Substitutions in a minibinder against a DUF2623 family protein

The target is a DUF2623 family protein from Burkholderiaceae, or possibly one domain of it: MGVQLICGRQTPFDLGFEHGAEAEEDPSALEFCSRVHEYQLGFIVGRSFSEAVKRASHAAAAATAGALGSRFGVKLDDVLEAMRMTDEHEHIIRQAYAHSDART

We begin with this 84-residue helical minibinder: MSKEEEEKLKFYRRYLERLLQVYLRALSSGLATEEKIEKMLSRLKEVKKRVKEIGDSEEAKEVIEEFEEAIEYVEKQLEKLKKQ

In silico complex, binder last:
């Protein structure tokens, strides 16, 4: 059998995931806020996975996810669900989110 | 194999699945460029290196093989793109 057609379009989550993993710098707040919720979650997950690999640390991924969620105003519960990490790392996400939330 | 090793392998397996989904959908949508595919390859190789660092369990070897198969597939797609 040859290459099977992949039925599916790139989703906003996929685009966000790709951008989060590839971007050297975060987008501006204006640019990020103009994106739909699925894109925002994809970006957070993509950047966090990239950090886990770059730093050889799942704690770094958790901290990144929490900080980005807070910075860009993404609900903590949605970040936790998208990351699907263990209780230990969920604690790190919550802690990073709360610490970053002190910013204006 | 420890619980920590098992969780790390599951995490990287989810990353592989996500990377492949994103790549295949981008390709089918006509959005995959040579540059994006090369970045995808680099990412796959980088994650494979991290998986090798986890340990030598049979599960770890299976995950490494999955990454190697994905890398080979993507390399073939990149060659096709360069010839067009």

The site combines target helices with neighbouring loops. Helix 1 of the binder lies across it, running from target H58 and M85, over the nonpolar side chains of F49, V53 and F17, to the loop around G8 and Q10. Helix 2 meets target E18, A21 and V53. Every structure here, and every gain, loss or tie, is an estimate from computation and not a measurement. Each candidate is compared with the parent sequence, meaning the best design up to that point.

We first try K8→L in helix 1, which is predicted to boost binding. Leucine lies against target H58 as lysine did, and binder Y12 now touches target A52 and V53 and hydrogen-bonds to the A52 backbone. An uncharged side chain may settle more easily against the histidine ring, helping the next helical turn to seat. This becomes the parent sequence.

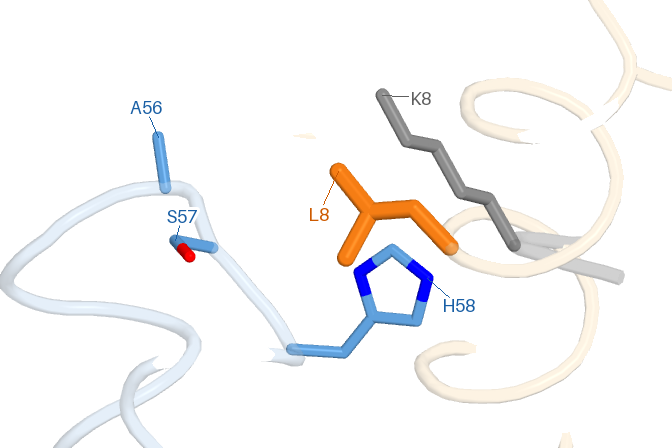
K8→L beside target A56, S57 and H58, with the old side chain in gray, the new one in orange and target residues in blue. In every panel, a dashed line is a polar contact in that particular model; the text counts only contacts that most of the models share.

The next candidate combines V22→M, L24→Q, K39→G and R43→E, and ranks far lower. No reliable bound arrangement emerges. In the parent, V22 rests on target D14 and F17, while the other three positions make little contact. Methionine might crowd that spot, glycine might loosen helix 2, and glutamate might repel target E22, but we cannot separate these possibilities.

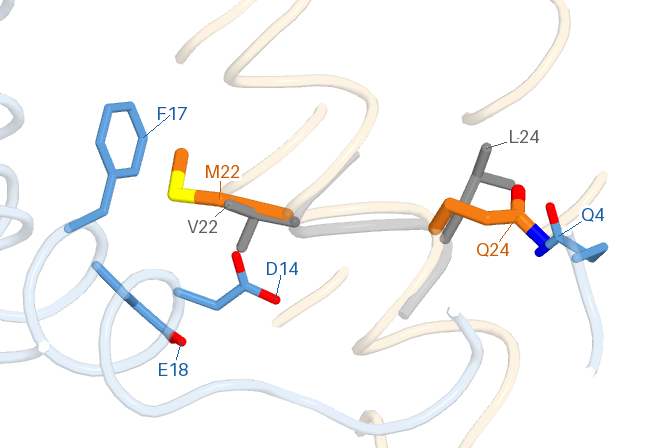
V22→M and L24→Q, laid onto the earlier design's pose, with target Q4, D14, F17 and E18.

With E4→S, near the start of helix 1, predicted affinity is lower. The glutamate only grazes target H58, and serine has no lasting contact. Binder Y12 also loses its hold on target A52 and V53, so the cost may be indirect, perhaps a shift in how the helix sits.

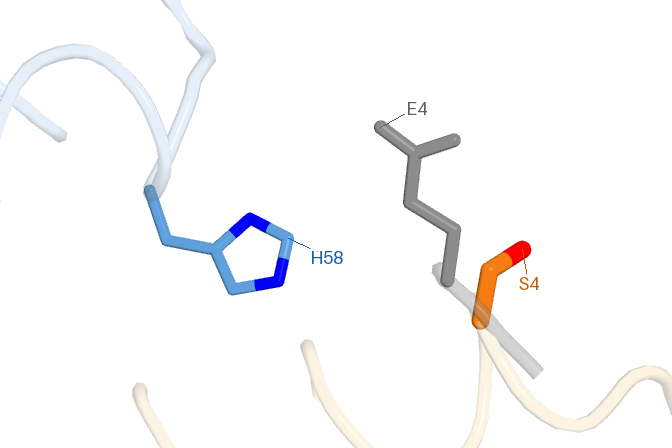
E4→S near target H58.

Making Y15→F and L27→K together, both in helix 1, is predicted to boost binding. Phenylalanine covers the same target residues as tyrosine: F17, F49 and V53. Position 27 stays clear of the target. Removing a hydroxyl from a nonpolar patch could help, as could a charged residue on the binder's surface, and the contacts do not settle which matters. Both substitutions enter the parent sequence.

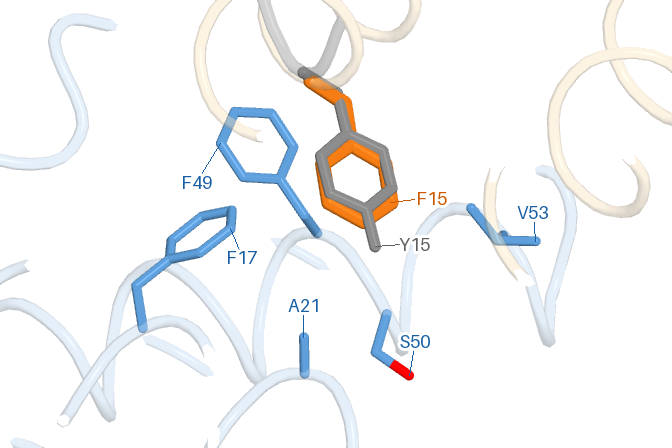
Y15→F among target F17, A21, F49, S50 and V53.

A candidate carrying S28→N, A32→L, E38→K and M40→R ranks higher. Late in helix 1, asparagine hydrogen-bonds to the backbone of target G8, which serine only brushed in the parent. In helix 2, R40 forms salt bridges with target E18 and E22, where methionine made no regular contact, while binder K36 gives up its bridge to E18. Positions 32 and 38 remain off the interface. The new polar pairings are a plausible explanation, though neither is tested alone. All four substitutions are carried forward.

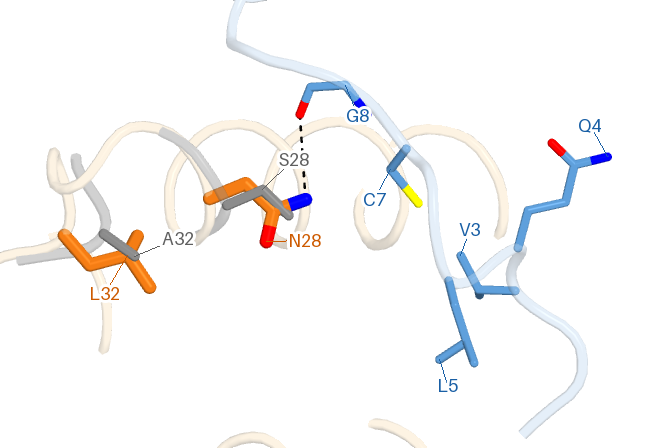
S28→N and A32→L with target V3, Q4, L5, C7 and G8.

Predicted affinity is much lower for V22→S with E46→K. Serine still touches target F17 but loses D14, and lysine in helix 2 scarcely reaches target V53, on which the glutamate rested. Binder Y12 loses its hydrogen bond to target A52 as well. Either substitution could be responsible.

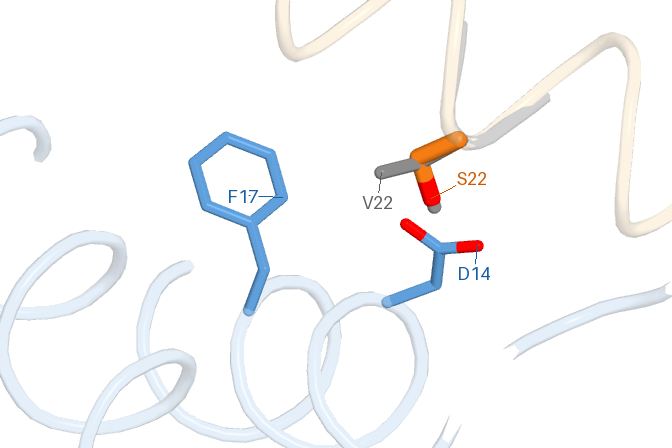
V22→S beside target D14 and F17.

Next come Y12→R, R14→K, L31→Y and R50→I, a combination predicted to diminish binding sharply. There is no dependable model of this complex, but we can see what the parent had. Binder Y12 hydrogen-bonds to the backbone of target A52, R14 to that of M83 and R84, and R50 to that of V53 and K54, while binder L31 leans on target Q10. Disturbing so many anchors together may simply be too much.

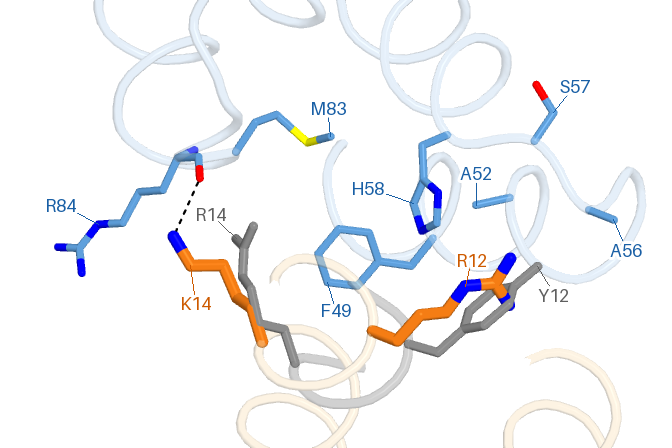
R14→K and Y12→R with target F49, A52, A56, S57, H58, M83 and R84.

The pair N28→D and V47→L ranks far lower. Aspartate keeps the hydrogen bond to target G8, and leucine in helix 2 keeps the contact with target V53, although binder R14 slips off target F49. Such modest changes do not explain so large a drop. The added charge or the added bulk may be at fault.

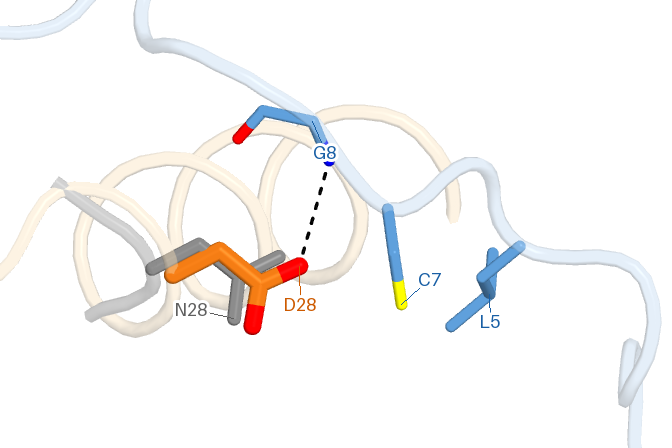
N28→D near target L5, C7 and G8.

Introducing L31→D and E46→D is predicted to diminish binding. In the loop after helix 1, aspartate hardly meets target Q10, and at position 46 it falls almost out of reach of target V53. Both replacements offer less hydrocarbon surface, so weaker packing at either site could account for the result.

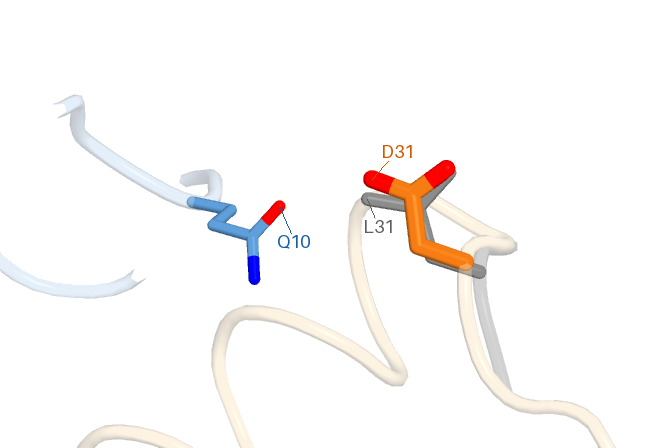
L31→D beside target Q10.

For R25→G alone, predicted affinity is lower. This helix 1 arginine lies along target C7, G8 and R9 and forms a salt bridge with D14. Glycine gives up all of that for a backbone hydrogen bond with target Q10, and binder R40 loses its bridge to target E18. Arginine's length and charge both seem useful here, and glycine may also make the helix less stable.

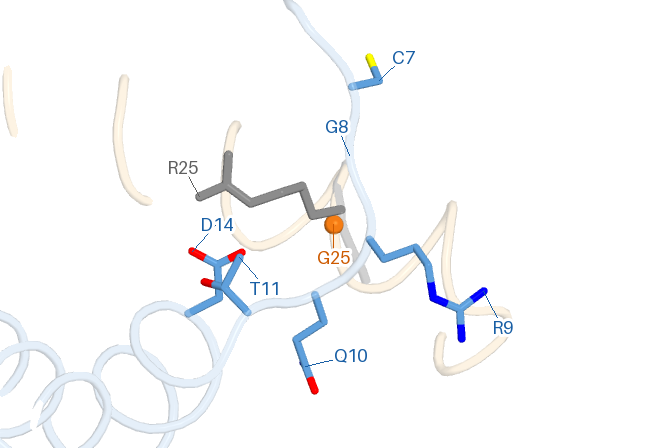
R25→G with target C7, G8, R9, Q10, T11 and D14.

The candidate with F15→G and R18→Q ranks lower. Without its ring, position 15 leaves target F17 and V53 and only skims F49. Glutamine keeps target F17 but loses F13, and no longer puts a positive charge near target R84. Binder L19 picks up a contact with target F49, but neither this nor the eased repulsion appears to repay the lost packing.

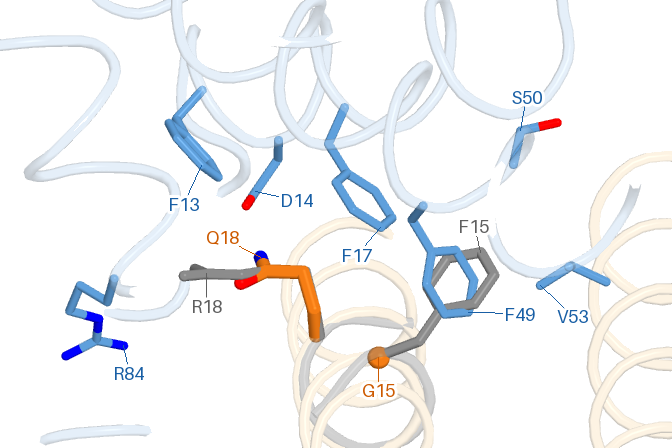
R18→Q and F15→G with target F13, D14, F17, F49, S50, V53 and R84.

K39→R, in helix 2, leaves predicted affinity about the same. Both side chains are positive and both only just reach target E22, so the swap offers little that is new. The parent sequence keeps its lysine.

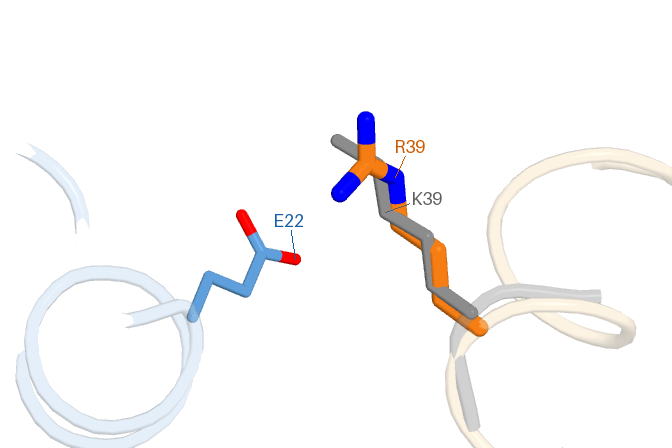
K39→R near target E22.

Now E46→K is made by itself, and it is predicted to diminish binding greatly. Contact with target V53 again fades. In helix 1, binder E7, L8 and Y12 lose contacts with target H58, S57 and A52 respectively, and a new salt bridge from binder R43 to target E22 does not compensate. Reversing the charge may be unfavorable so close to binder R50 and target K54. This substitution is enough to account for the earlier drop with V22→S, leaving that serine's own effect unknown.

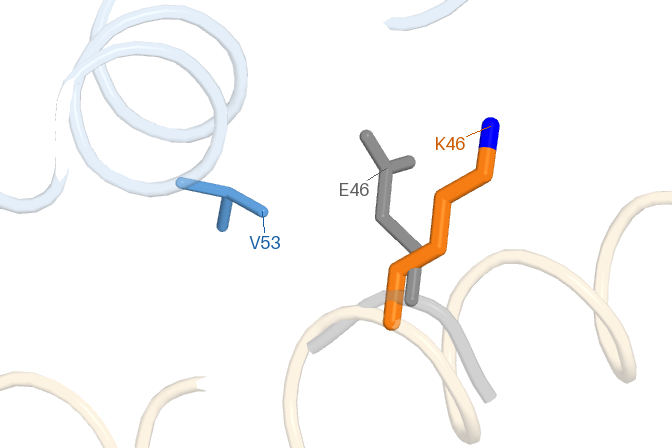
E46→K beside target V53.

Together, L8→Q, F15→L, K36→T and R50→A rank far lower. Glutamine keeps target H58 but loses S57, and leucine at 15 retains only F49 from the nonpolar patch. Alanine gives up the arginine's hydrogen bonds to the target backbone at V53 and K54, while position 36 is off the interface before and after. The losses around target V53 are likely contributors, but no single substitution can be blamed.

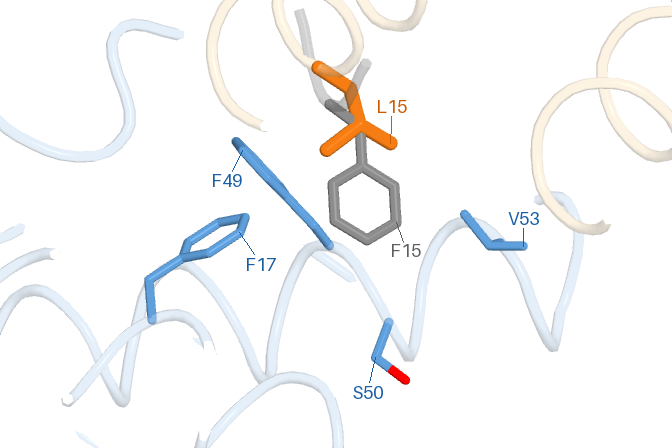
F15→L among target F17, F49, S50 and V53.

Predicted affinity is lower with F11→V in helix 1. The phenylalanine reaches target F49, A52, H58, A61 and M85, whereas valine touches only F49 and H58. Binder Y12 also comes away from target A52. Despite some new contacts near the start of the helix, this pocket seems to need the larger side chain.

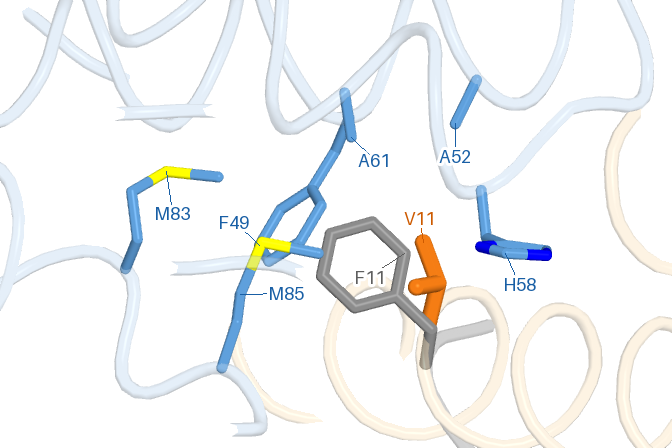
F11→V with target F49, A52, H58, A61, M83 and M85.

L19→D with Y73→F is predicted to diminish binding. Aspartate in helix 1 nearly loses the contact leucine made with target F17, and phenylalanine in helix 3 no longer touches target M1. A negative charge beside an aromatic face, on a target helix that also carries D14 and E18, is the likelier problem, though the two effects are not separated.

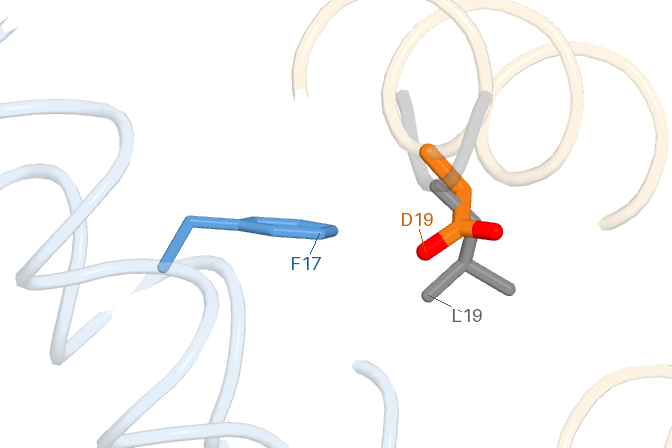
L19→D beside target F17.

Combining R14→Y and S29→H, both in helix 1, gives a candidate that ranks far lower. Its placement on the target is too uncertain to interpret. In the parent, R14 touches target F49 and hydrogen-bonds to the backbone of M83 and R84, while S29 bonds to the backbone of target Q10. Rings may fit poorly in either role. Both candidates that replace R14 fare badly, but each also carries other substitutions.

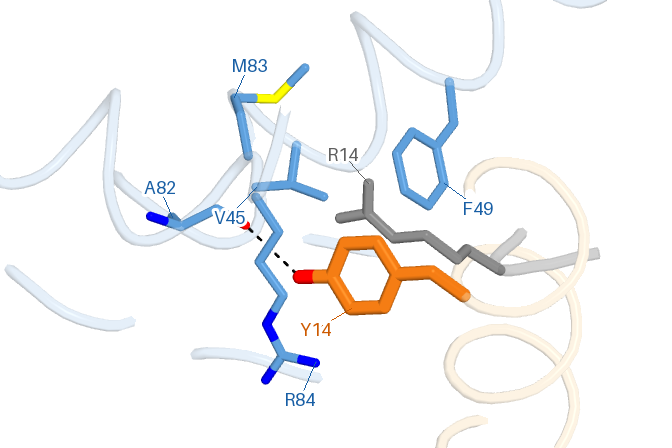
R14→Y with target V45, F49, A82, M83 and R84.

With L24→K in helix 1, the ranking is essentially unchanged. Leucine touches target V3 and C7, and lysine makes no persistent contact, which suggests that this packing near the target's N terminus contributes little. The parent sequence is retained.

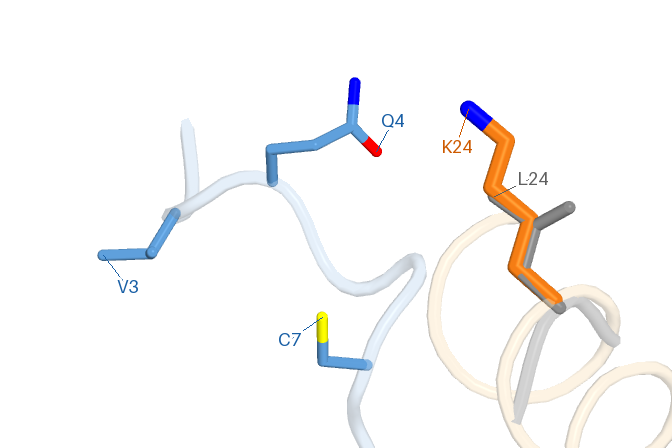
L24→K near target V3, Q4 and C7.

The best design overall therefore carries K8→L, Y15→F, L27→K, S28→N, A32→L, E38→K and M40→R. It ranks far higher than the starting design, and its interface is modelled with confidence.

Its sequence is: MSKEEEELLKFYRRFLERLLQVYLRAKNSGLLTEEKIKKRLSRLKEVKKRVKEIGDSEEAKEVIEEFEEAIEYVEKQLEKLKKQ

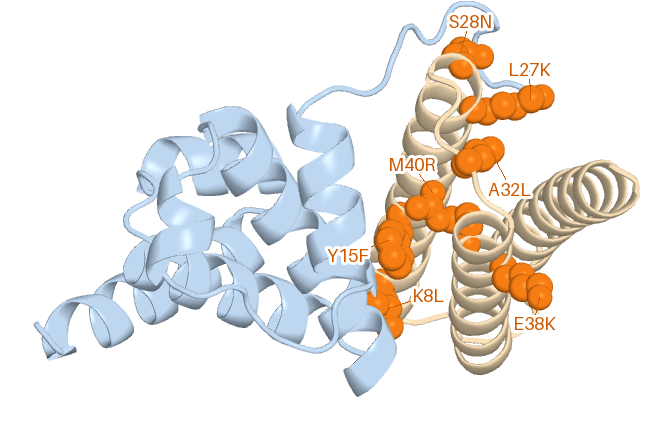
The whole final complex, with the target in pale blue, the binder in pale orange and side chains that differ from the start as orange spheres.

So what does this target want? The predictions favor a nonpolar stripe along binder helix 1: leucine at 8 against target H58, a large ring at 11 in the pocket formed by target F49, A52, A61 and M85, and phenylalanine at 15 across target F17, F49 and V53. Binder L19 and V22 extend the stripe over target F17. The evidence is most direct for positions 8 and 11, which are each changed alone.

Around that stripe, the predictions favor polar side chains that meet the target's acids and exposed backbone. Binder R25 pairs with target D14, and binder R40 with target E18 and E22. Binder Y12, R14, N28, S29 and R50 supply hydrogen bonds to the target backbone, although support for these and for R40 comes only from grouped substitutions. Glutamate is preferred at 46, beside target V53, and at 4.

Above all, the predictions argue against lysine at binder position 46, and they also disfavor shrinking F11 or removing the side chain of R25. With less certainty, they discourage smaller residues at 15 and aspartate at 19, 28, 31 or 46. Binder positions 24 and 39, at the rim, each accept the positively charged replacement tried with little predicted effect.